Client: The target is a bacterial type II secretion system protein E domain-containing protein from a Bacteroidota bacterium.

Target sequence: MGIEPFLIAYAINLVVAQRLIRKVCPTCRQVDHDPDTVMLEKLGFTPEEIASTTFYLPGNDPGCPTCKGVGYKGRRAITEALYFSRQIRHLIVESEGALDEGAIRDLAIKEGMMTLKDSAREIVKMGETTVQEMIRVTTTEE

Starting binder: GPDDEDTVVVVVRPIIIGGLSLYEIVVRDAKGNILIVRYTATEAENKEIERRIVEAAARDTESLKNFIKSL

The two are predicted to dock like this:
């Protein structure tokens, strides 16, 4: 029904998804001296990012005074904000009720939306979490 | 799993109540339970509210909830 897609397209201005990702323990984290570059590229790291980033592994020392062997301490947010732009609203109207969530996400990404995966990747690049934690949060939810 | 792996989703939509143009802001958990609902009597220049929601969400869940409750 042509009116229904129009109403859906203008019913929402913004959707924000927030998730929590664990921070690698700052006391016992270990440098990964041989990161898996094939996996890193599949996760969206560029060759330049791989070369310039110090990657960490969680420690497992039960005597660690901070994490007691867990390897992680504390959490921080990752976010994804979908603004309903004019182009996204137009795409929804053109769908005529057959909404394509993938096409909406693709357009939002082209418009500069930072995905949860992108947000997690930035935290890995800062040394605050691990690639393993990024995989856990972003891929198991798909 | 950990009890604080909750996903929080915020939806902002325009609404008209009694002739007033408002924003409805709803915060839900991963199961769809409503955590917070707010209506702001804000005019058409509300990109600032949207921006502040995104900034608060990027900070932490407490900041996000506190900002939305303050509206």
């Amino acid at each position: 029904m042509g009116i229904e897609p129009f109403l859906i397209a203008y019913a929402i201005n913004l959707v924000v998804a927030q998730r929590l990702i664990r921070k690698v323990c700052p006391t016992c984290r270990q440098v990964d001296h041989d990161p898996d570059t094939v996996m890193l590229e599949k996760l969206g790291f560029t060759p330049e990012e791989i070369a310039s980033t110090t990657f960490y592994l969680p420690g497992n020392d039960p005597g660690c005074p901070t994490c007691k062997g867990v390897g992680y301490k504390g959490r921080r947010a990752i976010t994804e904000a979908l603004y309903f732009s004019r182009q996204i609203r137009h795409l929804i109207v053109e769908s005529e009720g057959a909404l394509d969530e993938g096409a909406i996400r693709d357009l939002a990404i082209k418009e500069g939306m930072m995905t949860l995966k992108d947000s997690a990747r930035e935290i890995v690049k800062m040394g605050e979490t691990t690639v393993q934690e990024m995989i856990r949060v972003t891929t198991t939810e798909e | 799993g950990p009890d604080d792996e909750d996903t929080v989703v915020v939806v902002v939509r325009p609404i008209i109540i009694g002739g007033l143009s408002l924003y409805e802001i709803v915060v839900r958990d991963a199961k769809g339970n409503i955590l917070i609902v707010r209506y702001t009597a804000t005019e058409a220049e509300n990109k600032e509210i949207e921006r502040r929601i995104v900034e608060a969400a990027a900070r932490d869940t407490e900041s996000l909830k506190n900002f939305i409750k303050s509206l």

Consultant: All structures and outcomes here are computed predictions, with no experimental measurement behind them.

Client: What do the binder changes D6E, V10I and P14L do?

Consultant: This mutant is predicted to bind better and becomes the incumbent. Loop residue E6 forms salt bridges with target R19 and R136 and a backbone hydrogen bond with target L20, all missing with D6. In the first strand, I10 keeps its backbone bond to target V16 and adds packing. Binder L14, which has the amide hydrogen proline lacks, bonds to target A11's backbone, while neighbouring R13 settles against target A11 and I12. No change can be credited alone.

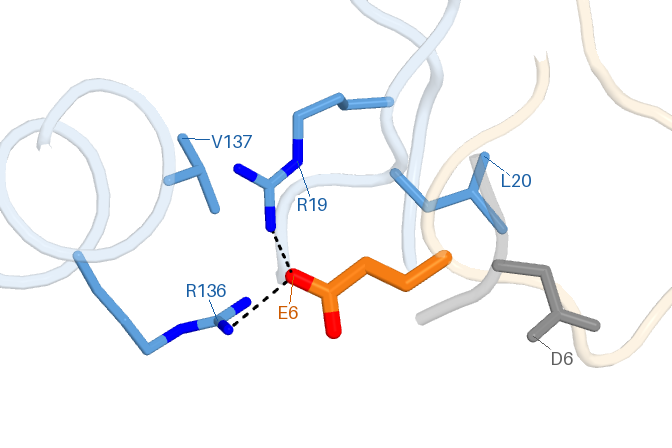
D6E is shown with target R19, L20 and R136, with the old side chain gray, the new one orange and target residues blue. In every panel, a dashed line is a polar contact in that particular model; the text goes by what most predictions agree on, which may be fewer bonds.

Client: On that background, what about L14N, E50R and T61I?

Consultant: A large predicted loss, with no reliable binding pose. In the incumbent's helices, E50 hydrogen-bonds to target N13 and T61 to target Q18. Reversing one's charge and removing the other's hydroxyl may disrupt these bonds, though L14N could also contribute.

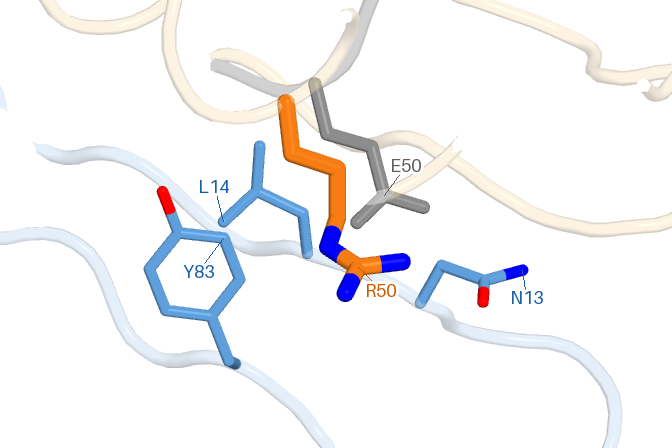
E50R appears with target N13, L14 and Y83.

Client: And V9A, V11A and R13N?

Consultant: The mutant is predicted to bind far worse, and its placement is uncertain. Binder V11 normally rests on target I12 and V15, and R13 on target A11 and I12. Shortening these strand side chains probably strips away hydrophobic contact.

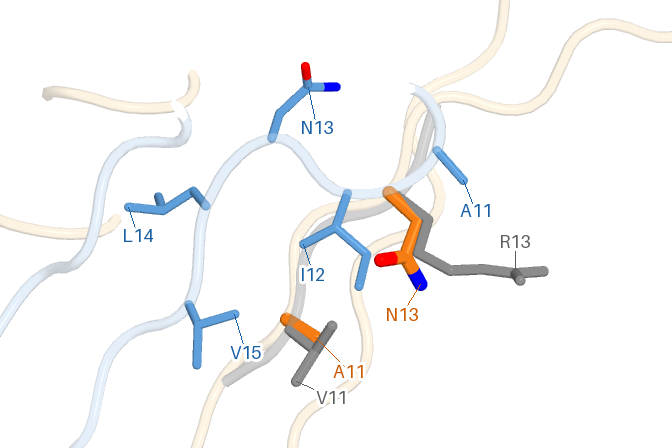
R13N and V11A are drawn with target A11, I12 and V15.

Client: How do E6Q, R59T and L64Y fare?

Consultant: They bring a large predicted loss, and no convincing complex emerges. Neutral glutamine cannot keep binder E6's salt bridges. Helical R59 and L64 only graze the target in the incumbent, but their replacements may share the blame.

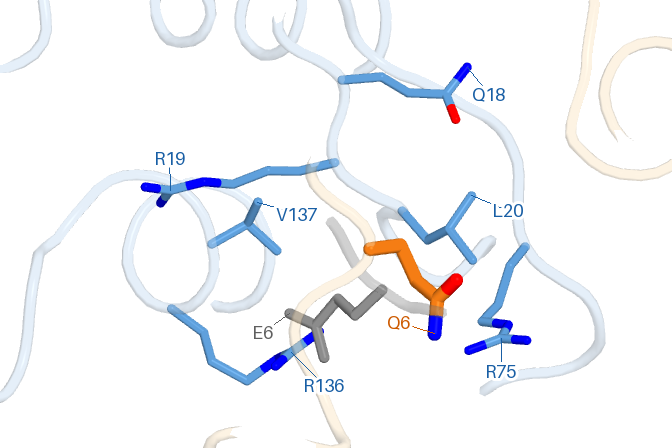
E6Q is shown among target R19, R75 and R136.

Client: What about V54R alone?

Consultant: It is predicted to bind far worse, with no dependable pose. V54, in the binder's first helix, nestles against target L14 and A81. That nonpolar patch probably cannot accommodate a long, charged side chain.

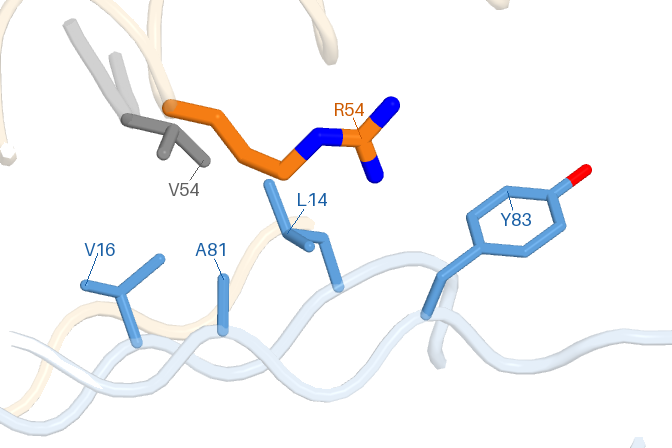
V54R appears beside target L14, V16 and A81.

Client: And D4S, E6D and E45Q?

Consultant: These loop changes give a predicted loss. Binder D6 keeps the backbone bond to target L20 but pairs with target R75 instead of R19 and R136, suggesting that reach matters as well as charge. Binder positions 4 and 45 lose marginal contacts, while Y23 gains a hydrogen bond to target N13.

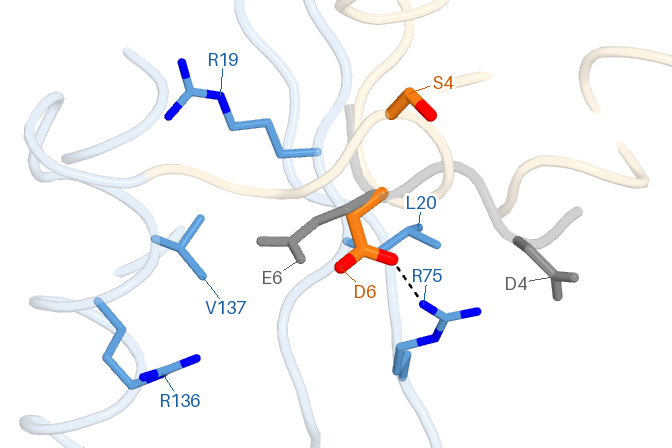
E6D and D4S are drawn with target R19, L20, R75 and R136.

Client: Does I10L make a difference?

Consultant: It is predicted to bind worse. Leucine retains both the backbone bond and the packing with target V16, yet binder E6 trades target R19 and R136 for R75. The local contacts don't explain this; perhaps beta-branched isoleucine steadies the strand better.

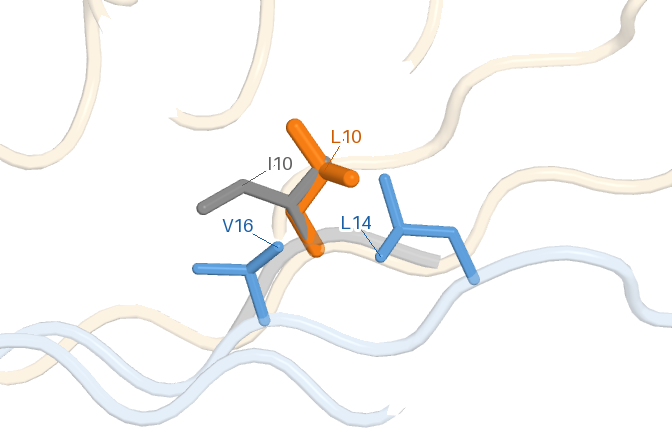
I10L is shown beside target L14 and V16.

Client: What happens with A57D?

Consultant: The predicted loss is large, leaving no trustworthy pose. A57, in the binder's first helix, hydrogen-bonds to target Q18 through its backbone. Such a close approach may leave little room for a larger, charged group.

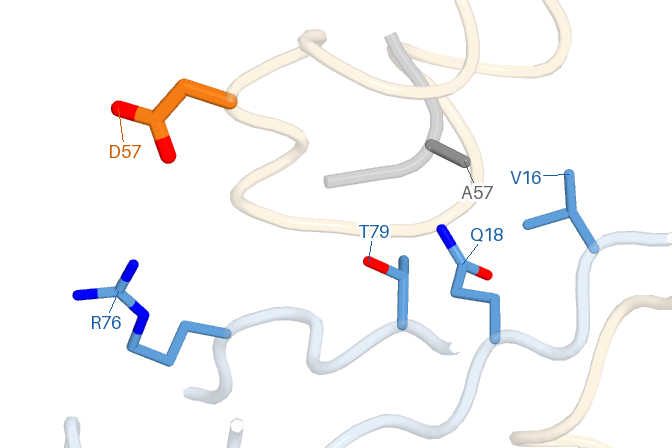
A57D is laid onto the earlier pose beside target V16, Q18 and T79.

Client: How about V12M?

Consultant: That is a predicted loss. The strand's backbone bonds to target N13 and L14 survive, but valine's packing against that leucine goes. Binder I53 now touches it, while binder R13 loses target A11. Compact valine seems to fit better than flexible methionine.

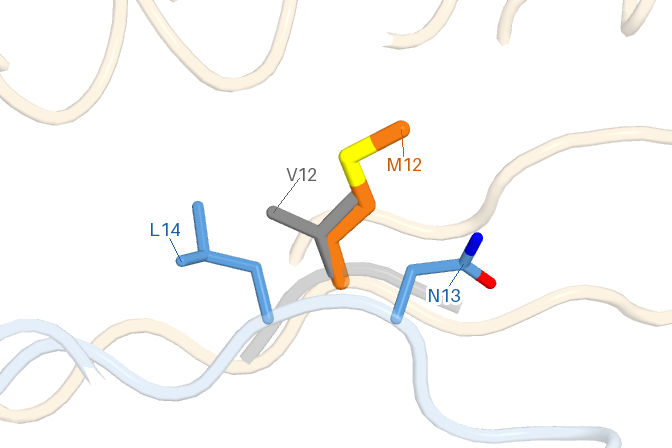
V12M appears with target N13 and L14.

Client: And V12K, R13K and R51K together?

Consultant: This mutant is predicted to bind far worse. The strand slips by a residue: binder T7, V9 and K13 now make backbone bonds to target Q18, V16 and A11. K12 lies against target A11 and I12, giving up valine's bonds, and binder E6 loses target L20 and R136. A charge at position 12 may drive the slip, but it isn't tested alone.

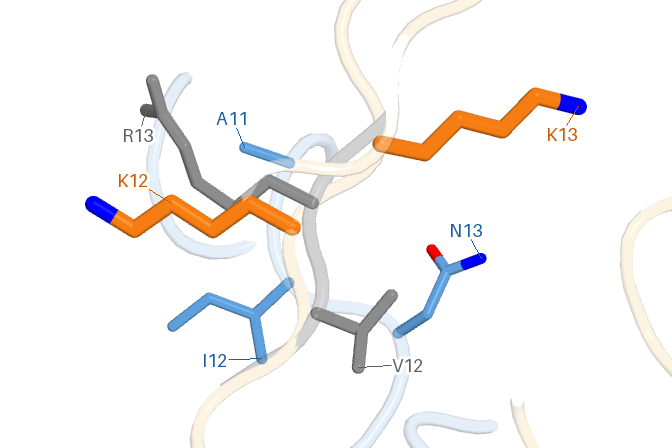
V12K and R13K are shown with target A11, I12 and N13, with the old binder laid onto the new pose.

Client: What does V12F do?

Consultant: It gives a large predicted loss, with no credible placement. Taken with methionine's result, this suggests that the space beside target L14 suits valine better than anything bulkier.

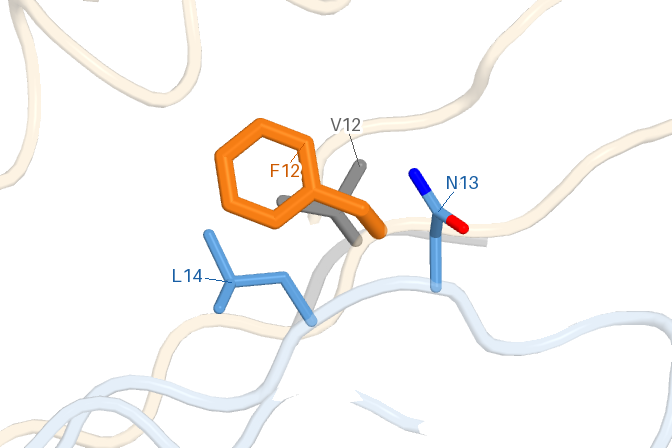
V12F is drawn beside target N13 and L14.

Client: And T7F?

Consultant: It is predicted to bind much worse. At the strand's start, T7 hydrogen-bonds to and leans on target R19. F7 instead contacts target Q18 through backbone and side chain, and binder E6 loses its bridge to target R136. Threonine's small polar side chain may help align this end.

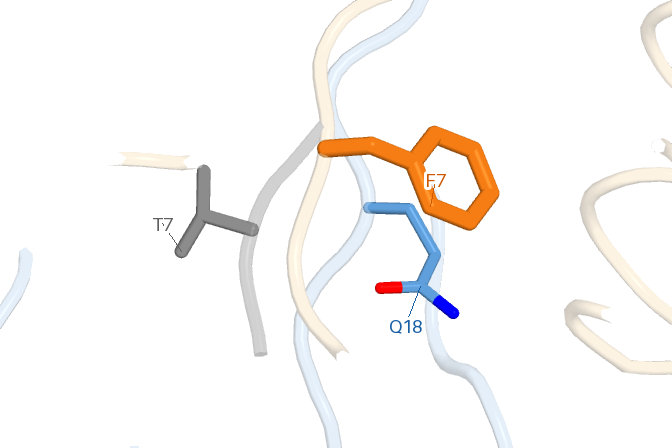
T7F appears with target Q18, with the old binder overlaid on the new pose.

Client: What about E45R?

Consultant: Predicted binding is about the same, so the incumbent stays. Loop residue E45 only brushes target N13, and arginine makes no lasting contact, while binder Y23 gains a hydrogen bond to that asparagine. Charge seems unimportant here.

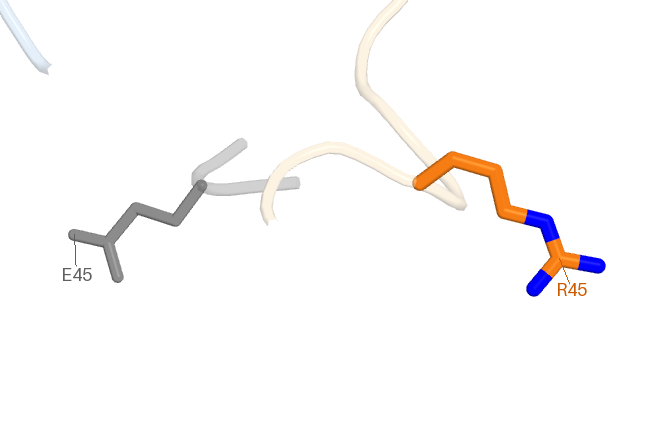
E45R is shown with the old binder on the new pose and no target residue near enough to draw.

Client: And E50N?

Consultant: The prediction is essentially unchanged, and the change isn't kept. Asparagine still lies against target L14 but drops the hydrogen bond to target N13. Binder Y23 and I53 gain contacts with target N13 and L14 respectively, which may compensate.

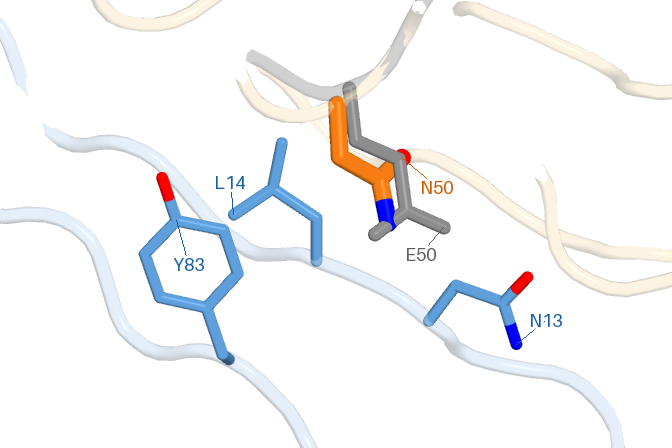
E50N appears with target N13, L14 and Y83.

Client: How do R13W, V54L and A57Q fare?

Consultant: A large predicted loss follows, without a reliable pose. Each enlarges a binder residue already touching the target. Crowding near target L14, A81 and Q18 is plausible, as is a poor fit for tryptophan beside target A11 and I12.

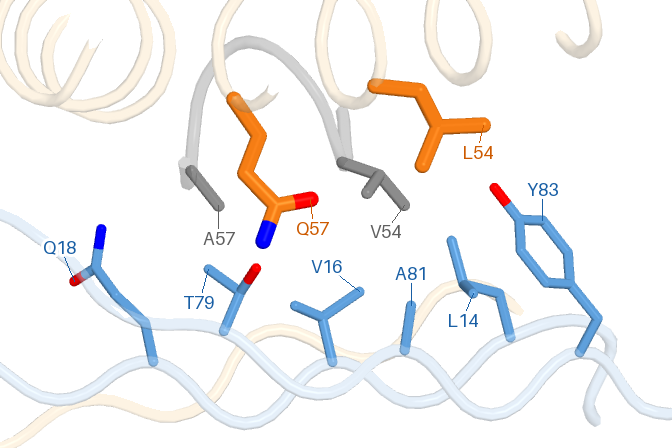
A57Q and V54L are laid onto the earlier pose near target L14, Q18 and A81.

Client: What about D60H?

Consultant: It is predicted to bind far worse. This residue between the binder's helices only skims the target before and after, so its own contacts don't explain the result. Binder E6 and T7 lose their bonds to target R19, suggesting an indirect shift.

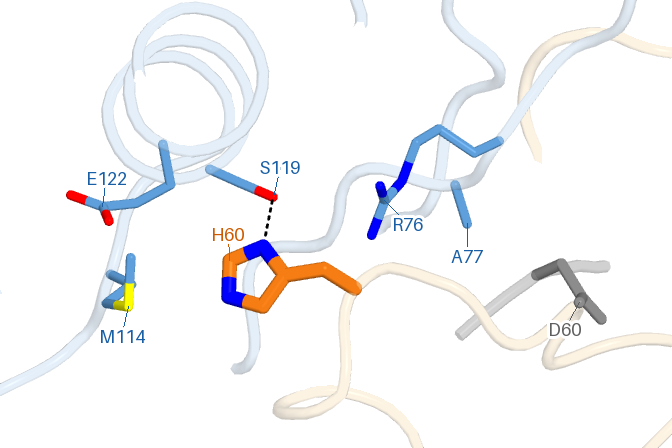
D60H is drawn with target R76 and A77, with the old binder laid onto the new pose.

Client: And T61Q?

Consultant: A predicted gain makes this the incumbent. In the second helix, glutamine keeps the hydrogen bond to target Q18 and adds packing against it, probably through its longer reach. The backbones of binder G1 and D4 also gain hydrogen bonds to target R75.

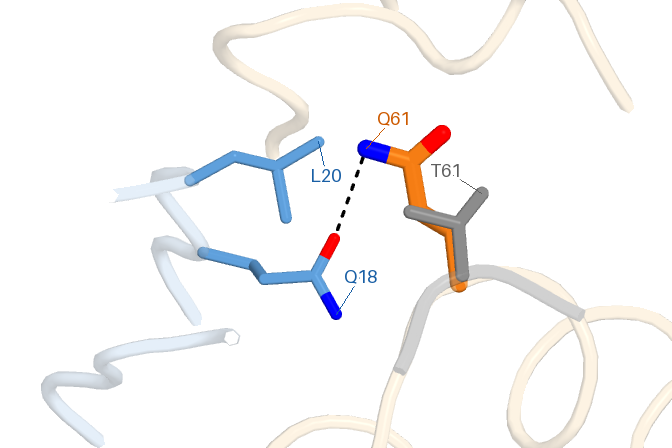
T61Q appears beside target Q18 and L20.

Client: From there, what do D3N, R59Q and Q61T do?

Consultant: The mutant is predicted to bind far worse. Threonine still bonds to target Q18, but the added packing disappears, as do the bonds from binder G1 and D4 to target R75. The reversal probably contributes; D3N and R59Q may add to the loss despite making only glancing contacts.

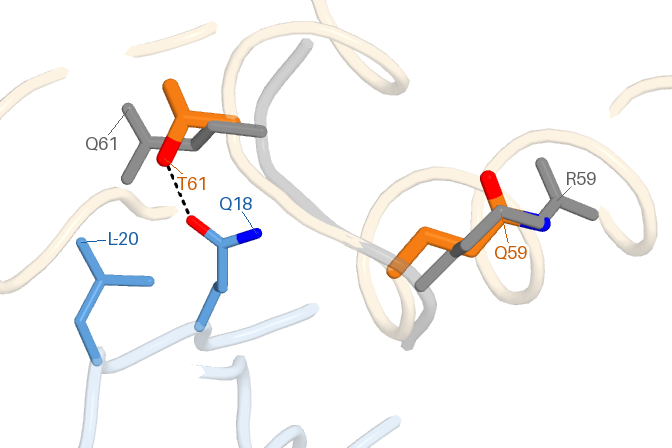
Q61T and R59Q are shown with target Q18 and L20.

Client: Which design is best overall?

Consultant: The one carrying D6E, V10I, P14L and T61Q. It has a confidently modelled interface and is predicted to bind far better than the start.

Final binder: GPDDEETVVIVVRLIIIGGLSLYEIVVRDAKGNILIVRYTATEAENKEIERRIVEAAARDQESLKNFIKSL

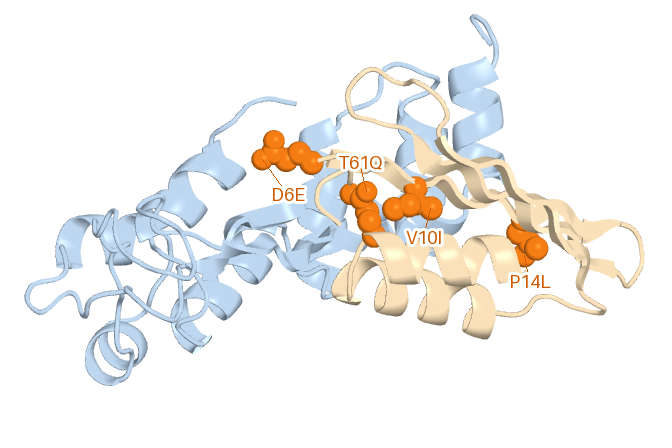
The whole complex shows the target in pale blue and the binder in pale orange, with side chains changed from the start as orange spheres.

Client: What does this target want from a binder?

Consultant: The predictions favor a strand whose backbone pairs along target A11 to L20. On the binder, that goes with a long acidic E6 reaching target R136, a small polar T7 at target R19, and beta-branched hydrophobics at V8, I10, V11 and V12. Binder R13 supplies a long side chain for packing, and position 14 appears to suit a free backbone amide.

From the helices, they favor compact V54 against target L14 and A81, with small A57 and longer, polar Q61 at target Q18. Binder position 45 tolerates arginine and 50 asparagine, while D60 is best retained. They argue against bulk at binder 7 or 12, charge at 54 or 57, and trimming several strand side chains at once.